The target is the PRC barrel domain of ribosome maturation factor RimM from Buchnera aphidicola subsp. Acyrthosiphon pisum.

Target sequence: KNDYYWNDIINYKVFNIDQHYLGTVINLIRTRNNDILIVKNKLKIHQKNILIPFIDNKIIKNVNTDKKFILVQW

Starting minibinder sequence: SNYEKRRKAFAALLKVVIKMMEDQMKSAVVSDKKVKKLHKKYAGDKKLAKKYKNELDLIAFPYDVLTVVVAGNKDDLADLQ

Predicted starting complex, target first:
Amino acid sequence: KNDYYWNDIINYKVFNIDQHYLGTVINLIRTRNNDILIVKNKLKIHQKNILIPFIDNKIIKNVNTDKKFILVQW
Amino acid sequence: SNYEKRRKAFAALLKVVIKMMEDQMKSAVVSDKKVKKLHKKYAGDKKLAKKYKNELDLIAFPYDVLTVVVAGNKDDLADLQ
């Protein structure tokens, strides 16, 4: 079981499974039905933030706390 | 009260998040079409479908996922109001 306090994953780097860099986690919105990552790519200031549902296995493939990154299929 | 202020603030945040996800769904329609085309190609070939069954079962289609998530968040919002 993975217990992620939302402060623990702020600033994690987020990569798509095709190795595309999506940005860093700037917020996590916790709702009754789901959690939502808000991801900002600071290198592309014109790009809108990306909202990624935090759904283990289907969307969130790996959360690496040692290297501080999240691998997603999005 | 502090509870009422937190409830109103969270409801306002959730409204913004729902709107942002709905805007994101417009872009996801284009992305999903490409993924659906590739999925149909692999799923429609008996050898490829058998070989890649697990991958095919786990494919996420962002539009479909966002549709479900937005609906759930709208239910959450209704409960807050």

All structures and binding outcomes described here are computational predictions, and none comes from an assay.

The first candidate applies L66->F + D76->K to the starting design, which serves as the baseline. Its predicted binding falls far short of the baseline's. In binder helix 2, L66 rests against target P53 and W74, while D76 forms a salt bridge with target R32 and hydrogen bonds to N33 and the R32 backbone. The variant cannot be placed reliably. Lysine may repel the arginine and phenylalanine may crowd its site, but the effects cannot be separated.

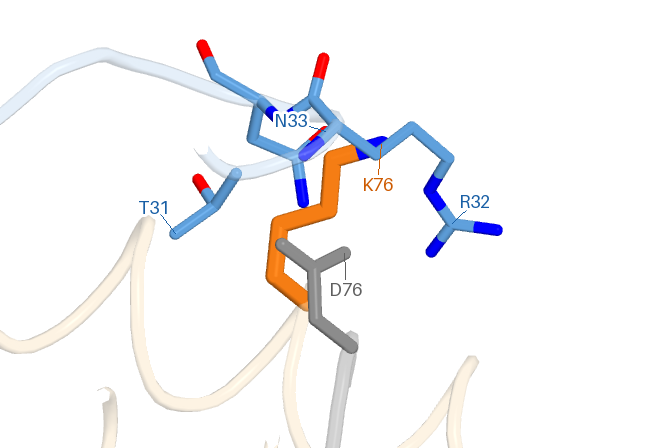
D76->K overlaid on the baseline pose, with the old side chain gray, the new one orange, and target T31, R32 and N33 blue. These views use one predicted model apiece and draw its polar contacts as dashes; the description keeps to bonds found in a majority of the models.

With L58->N + G72->M, computed affinity is far lower than the baseline's. Binder L58 only grazes target K61 and Q73, and the backbone of binder G72 hydrogen bonds to target N33. No dependable complex emerges after the edits, so either the polar asparagine or the added bulk of methionine could be responsible.

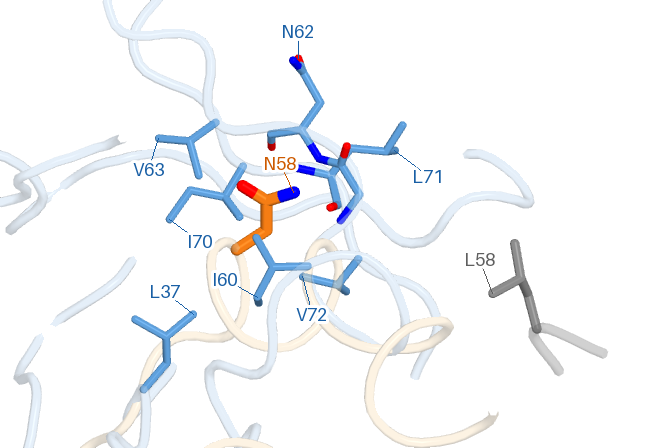
L58->N overlaid on the baseline pose, near target residues including I60, K61 and V72.

D79->Q is predicted to strongly disfavor complex formation. Binder D79 forms a salt bridge with target R32. Glutamine can hydrogen bond but carries no charge, and the candidate has no well-defined binding mode. Because this edit stands alone, it suggests that the negative charge helps anchor the end of helix 2.

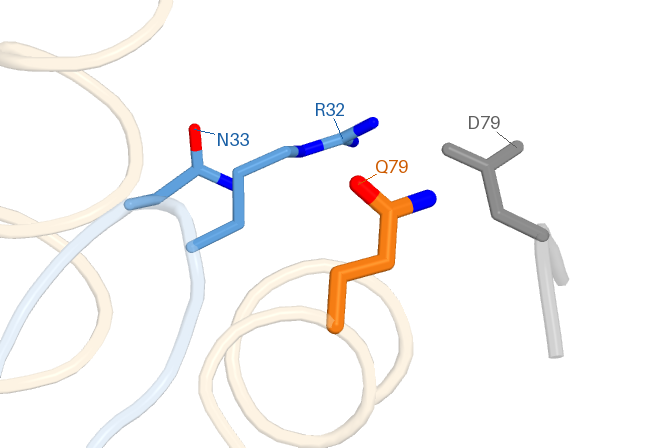
D79->Q overlaid on the baseline pose, beside target R32 and N33.

What L58->V + A60->L produces is weaker modelled binding. Binder A60 originally sits against target Q73, which L58 also brushes. Neither replacement keeps a steady contact, the binder shifts, and its D76 loses the hydrogen bond to the backbone of target R32. Local edits can thus disturb an interaction several helical turns away.

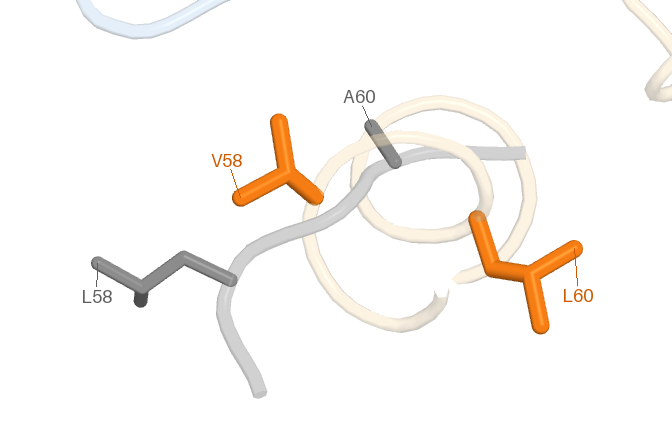
L58->V + A60->L, with the old binder overlaid on the new pose and no target residue near enough to draw.

The M21->L + H39->G candidate underperforms the baseline in predicted binding. In helix 1, M21 reaches target I36 and L51, whereas the shorter leucine reaches only L51. Binder position 39 makes no steady contact either way, though glycine may loosen the helix. Binder L14 gains target T31 and binder F61 gains target K58 and I59. However, binder L66 leaves target P53, and binder D76 loses its salt bridge and backbone hydrogen bond with target R32, losses that may outweigh the gains.

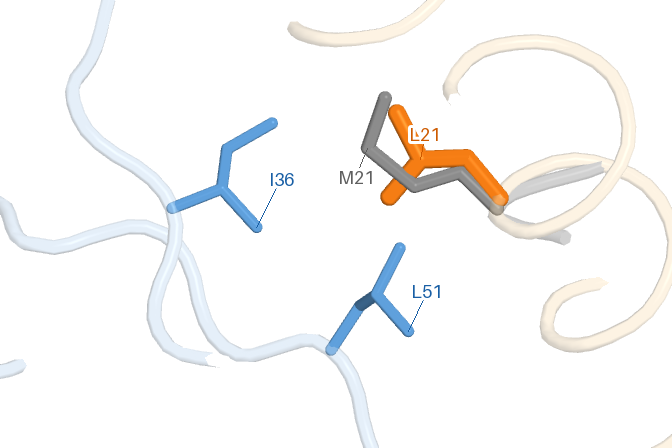
M21->L beside target I36 and L51.

For L13->F + L58->Y, expected affinity is far below the baseline's. Binder L13, in helix 1, lies against target I29, while binder L58 is at the fringe of the interface. Both become aromatic, and the binder's placement becomes uncertain. The rings may be hard to accommodate, although neither edit is isolated.

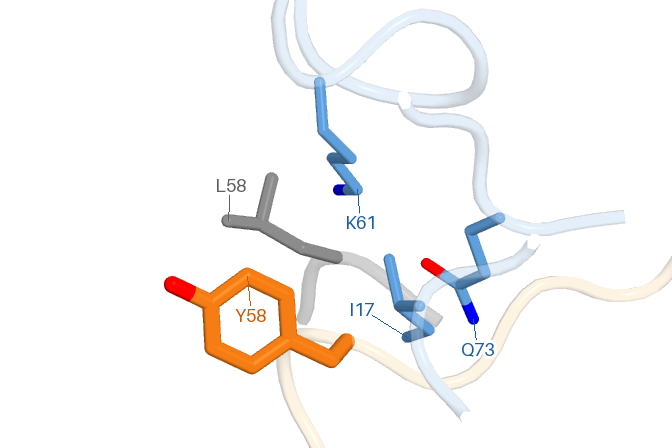
L58->Y overlaid on the baseline pose, with target I17, K61 and Q73.

L13->K + A60->V is expected to weigh heavily against complex formation. Lysine brings a charge to a nonpolar contact with target I29. Valine, a poorer helix former than alanine, adds a branched side chain beside target Q73. Either could explain why no credible arrangement is found.

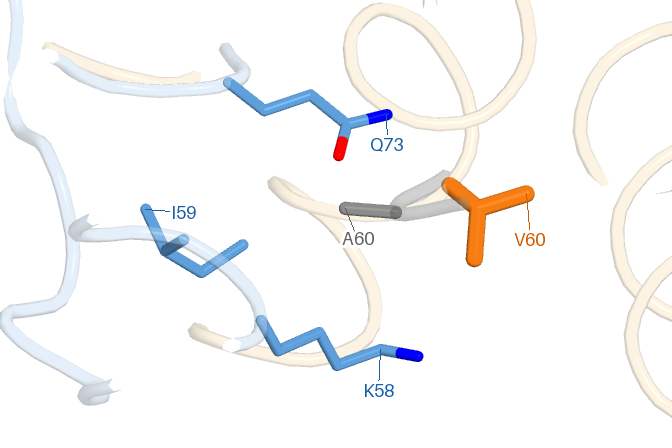
A60->V overlaid on the baseline pose, with target K58, I59 and Q73.

Q24->E + L58->D produces much weaker predicted binding. Binder Q24 both packs against target L51 and hydrogen bonds to its backbone. Glutamate has a similar shape but lacks the amide's hydrogen bond donor, and aspartate puts another charge at the interface edge. These are plausible costs, but there is no trustworthy structure in which to check them.

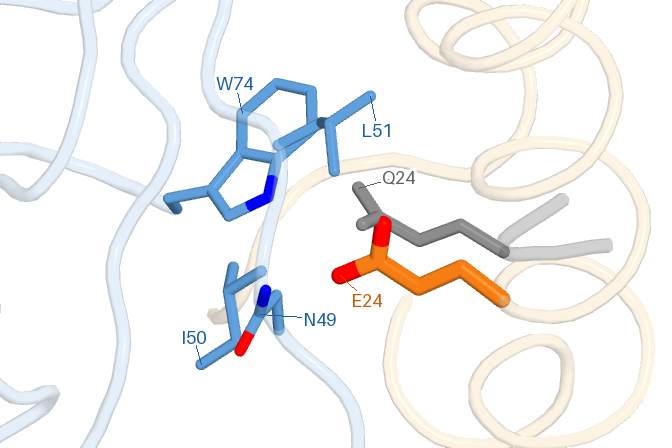
Q24->E overlaid on the baseline pose, with target N49, I50, L51 and W74.

The L58->F candidate trails the baseline by a wide margin in modelled binding. Although binder L58 hardly meets target K61 and Q73, this edit alone leaves the binding mode unresolved. Such light contacts do not explain so large an effect, and they warn against assuming that a peripheral residue is free to vary.

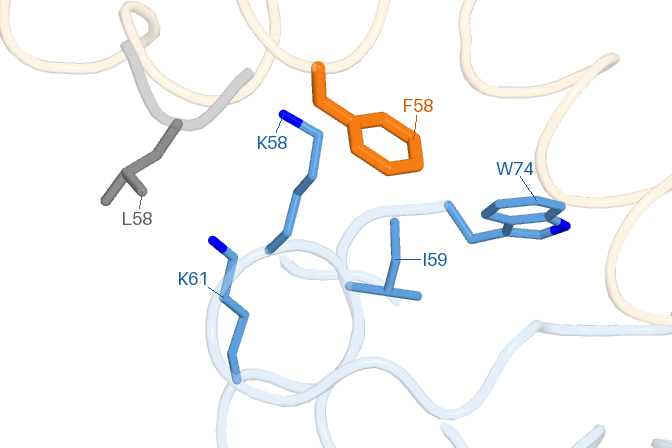
L58->F overlaid on the baseline pose, with target K58, I59, K61 and W74.

With L66->V, predicted affinity is far lower than the baseline's. Binder L66 lies against the rings of target P53 and W74, and the variant has no reliable placement. Valine is also hydrophobic, but it is shorter and branches next to the backbone, so this site probably depends on leucine's reach or its preference for helices.

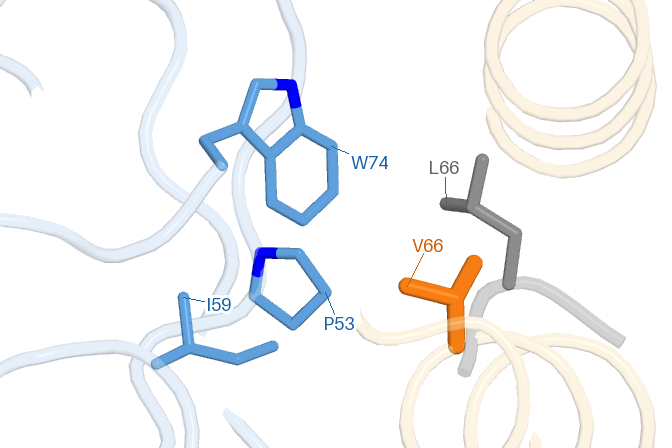
L66->V beside target P53, I59 and W74.

L13->K + M21->V is computed to sharply disfavor complex formation. The edits alter helix 1 where L13 meets target I29 and M21 meets target I36 and L51. No convincing complex results, plausibly because added charge, shortened reach or both undermine this hydrophobic face. The starting design remains the baseline.

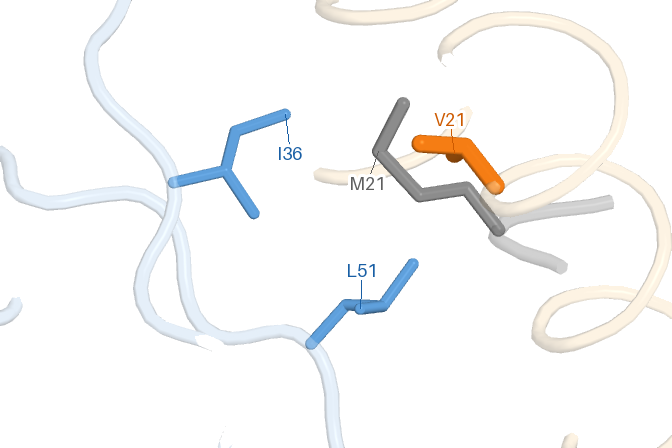
M21->V beside target I36 and L51.

What F10->Q + D76->E produces is much tighter predicted binding. Binder F10 only skims target I29, R30 and T31, whereas Q10 hydrogen bonds to the R30 backbone. Binder E76 keeps the hydrogen bond to the target R32 backbone and packs against that residue, giving up aspartate's salt bridge and its bond to target N33.

Elsewhere, binder L14 gains target T31 and binder F61 gains target K58 and I59, while binder G72 and N73 lose their hydrogen bonds to target N33 and T31, respectively. The new backbone bond and broader packing may more than repay the losses, though neither edit can be credited alone. Both are carried into the new baseline.

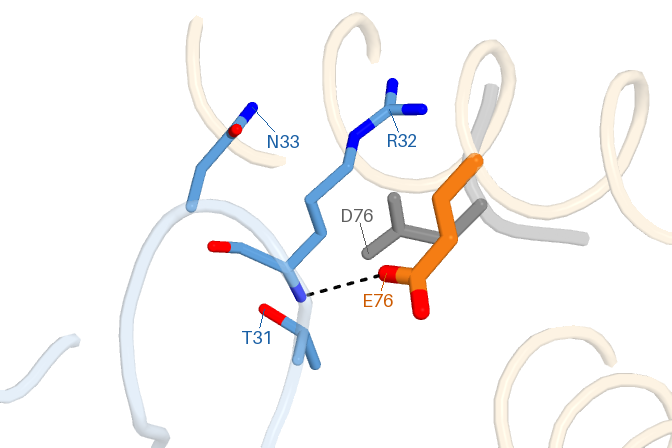
D76->E beside target T31, R32 and N33.

The F61->I + E76->D candidate underperforms this baseline in computed binding. Binder F61 spans target K58, I59 and Q73, but isoleucine retains only Q73. Aspartate keeps the same kinds of contact with target R32 as glutamate. Binder V65, V69 and G72 gain contacts with target P53, N34 and N33, respectively, without making up the difference. Loss of the ring's broad surface is a reasonable explanation, although the paired edit leaves it unproven.

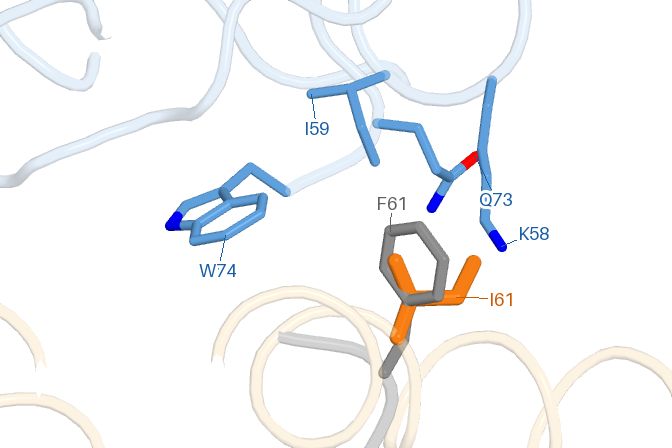
F61->I beside target K58, I59, Q73 and W74.

For P62->Q, predicted affinity is far higher than the baseline's. Both residues lie against target W74, but with glutamine, binder L58 and F61 also reach W74, and binder V65 gains target P53. Proline restricts the backbone and lacks an amide hydrogen, so replacing it may let this part of helix 2 settle around the tryptophan. Q62 joins Q10 and E76 in the baseline.

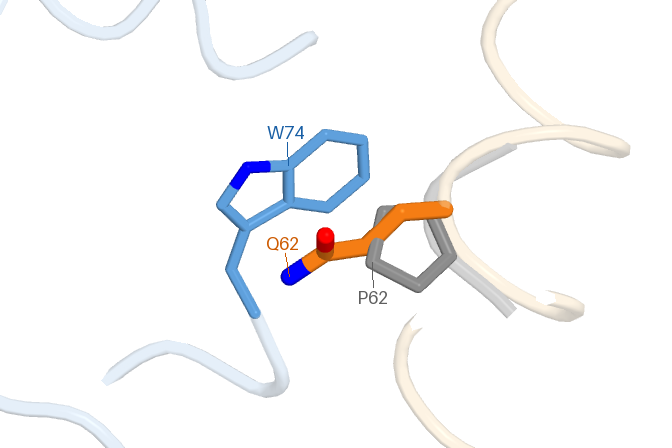
P62->Q beside target W74.

Q62->L is predicted to strongly disfavor complex formation. Leucine still touches target W74, but binder L58 and F61 lose that residue, and binder V65 loses target P53. Simply removing proline therefore seems insufficient. The surrounding packing may need a polar or longer, more flexible side chain at binder position 62.

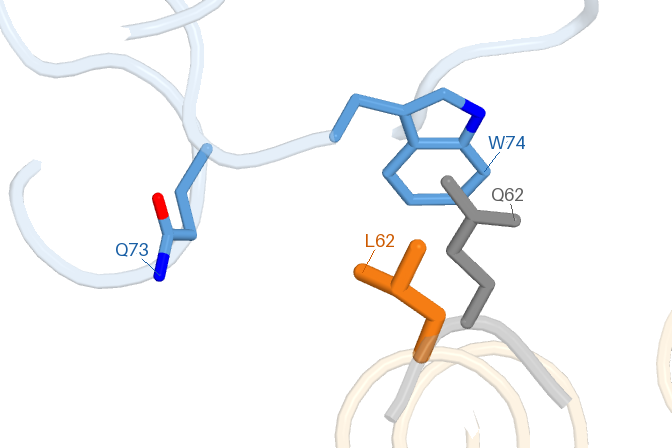
Q62->L beside target Q73 and W74.

Q62->R produces essentially unaltered binding in the prediction. Arginine keeps the packing against target W74 and adds a hydrogen bond to its backbone, while binder V65 and L66 lose target P53. The gain and losses may cancel. The result fits a preference for long, polar side chains here, and the baseline keeps Q62.

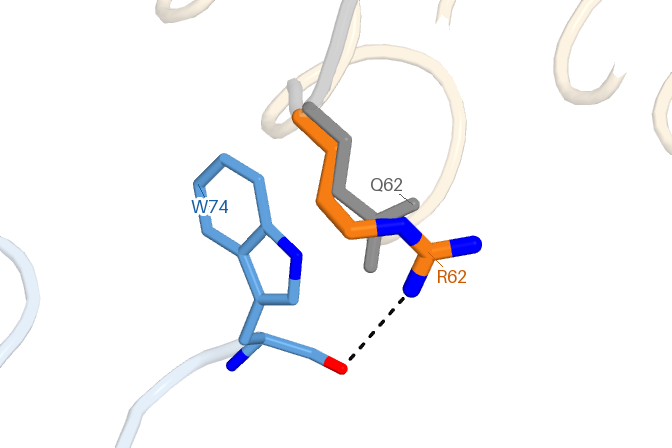
Q62->R beside target W74.

The G72->L + D75->E candidate parallels the baseline in predicted binding. Binder G72 now makes only glancing contact with target R32 and N33, and leucine settles against N33. Binder position 75 remains barely within reach of target R32 with either acid. There appears to be room for larger side chains but no clear net benefit, so neither edit is kept.

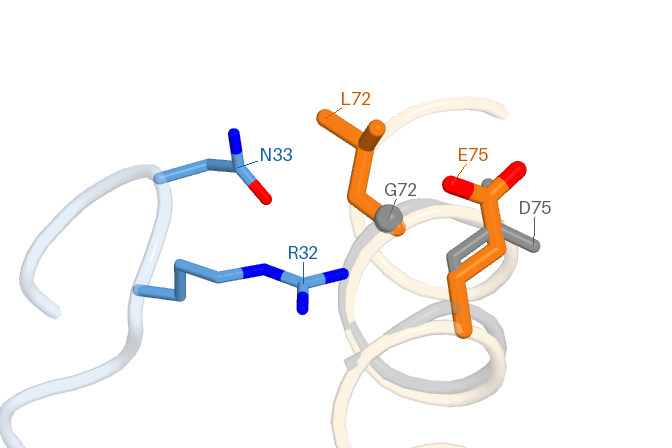
G72->L + D75->E beside target R32 and N33.

The best design overall carries F10->Q + P62->Q + D76->E. Its interface is modelled with confidence, and it is predicted to bind far better than the starting design.

Final sequence: SNYEKRRKAQAALLKVVIKMMEDQMKSAVVSDKKVKKLHKKYAGDKKLAKKYKNELDLIAFQYDVLTVVVAGNKDELADLQ

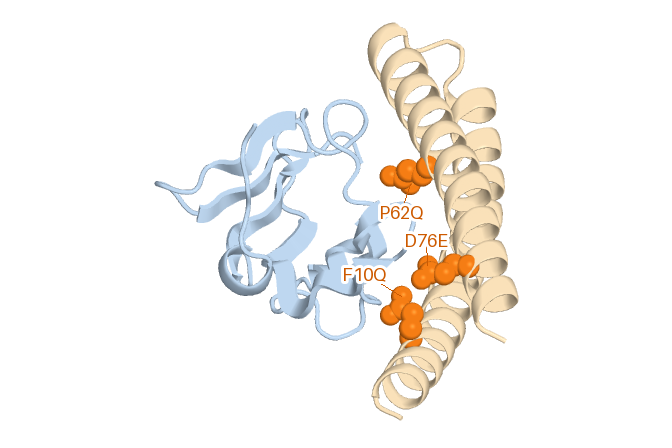
The whole final complex, with the target pale blue, the binder pale orange, and the side chains that differ from the start as orange spheres.

The predictions favor a binder with a hydrophobic face supported by hydrogen bonds to the target's backbone. On helix 1, aliphatic L13 and V17 cover target I29, and L14 meets target T31. The flexible binder residues M20 and M21 cover target L51, with M21 also reaching target I36. Glutamines at binder positions 10 and 24 flank this patch and bond to the backbone of target R30 and L51.

On helix 2, the favored arrangement gathers binder L58, F61, Q62, V65 and L66 around target W74. Binder F61 also spans target K58, I59 and Q73, and binder V65, L66 and V69 cover target P53. The preferred side chains are leucine at 58 and 66, probably an aromatic ring at 61, and a long polar residue, glutamine or arginine, at 62. Farther along, binder N73 hydrogen bonds to target T31 in the final model, and the acidic binder residues E76 and D79 engage target R32.

Single edits argue against phenylalanine at binder position 58, proline or leucine at 62, valine at 66, and neutral glutamine at 79. Paired edits suggest, less firmly, avoiding lysine at 13 or 76, an aromatic ring at 13, shorter side chains at 21, an acid at 24, and added bulk at 60.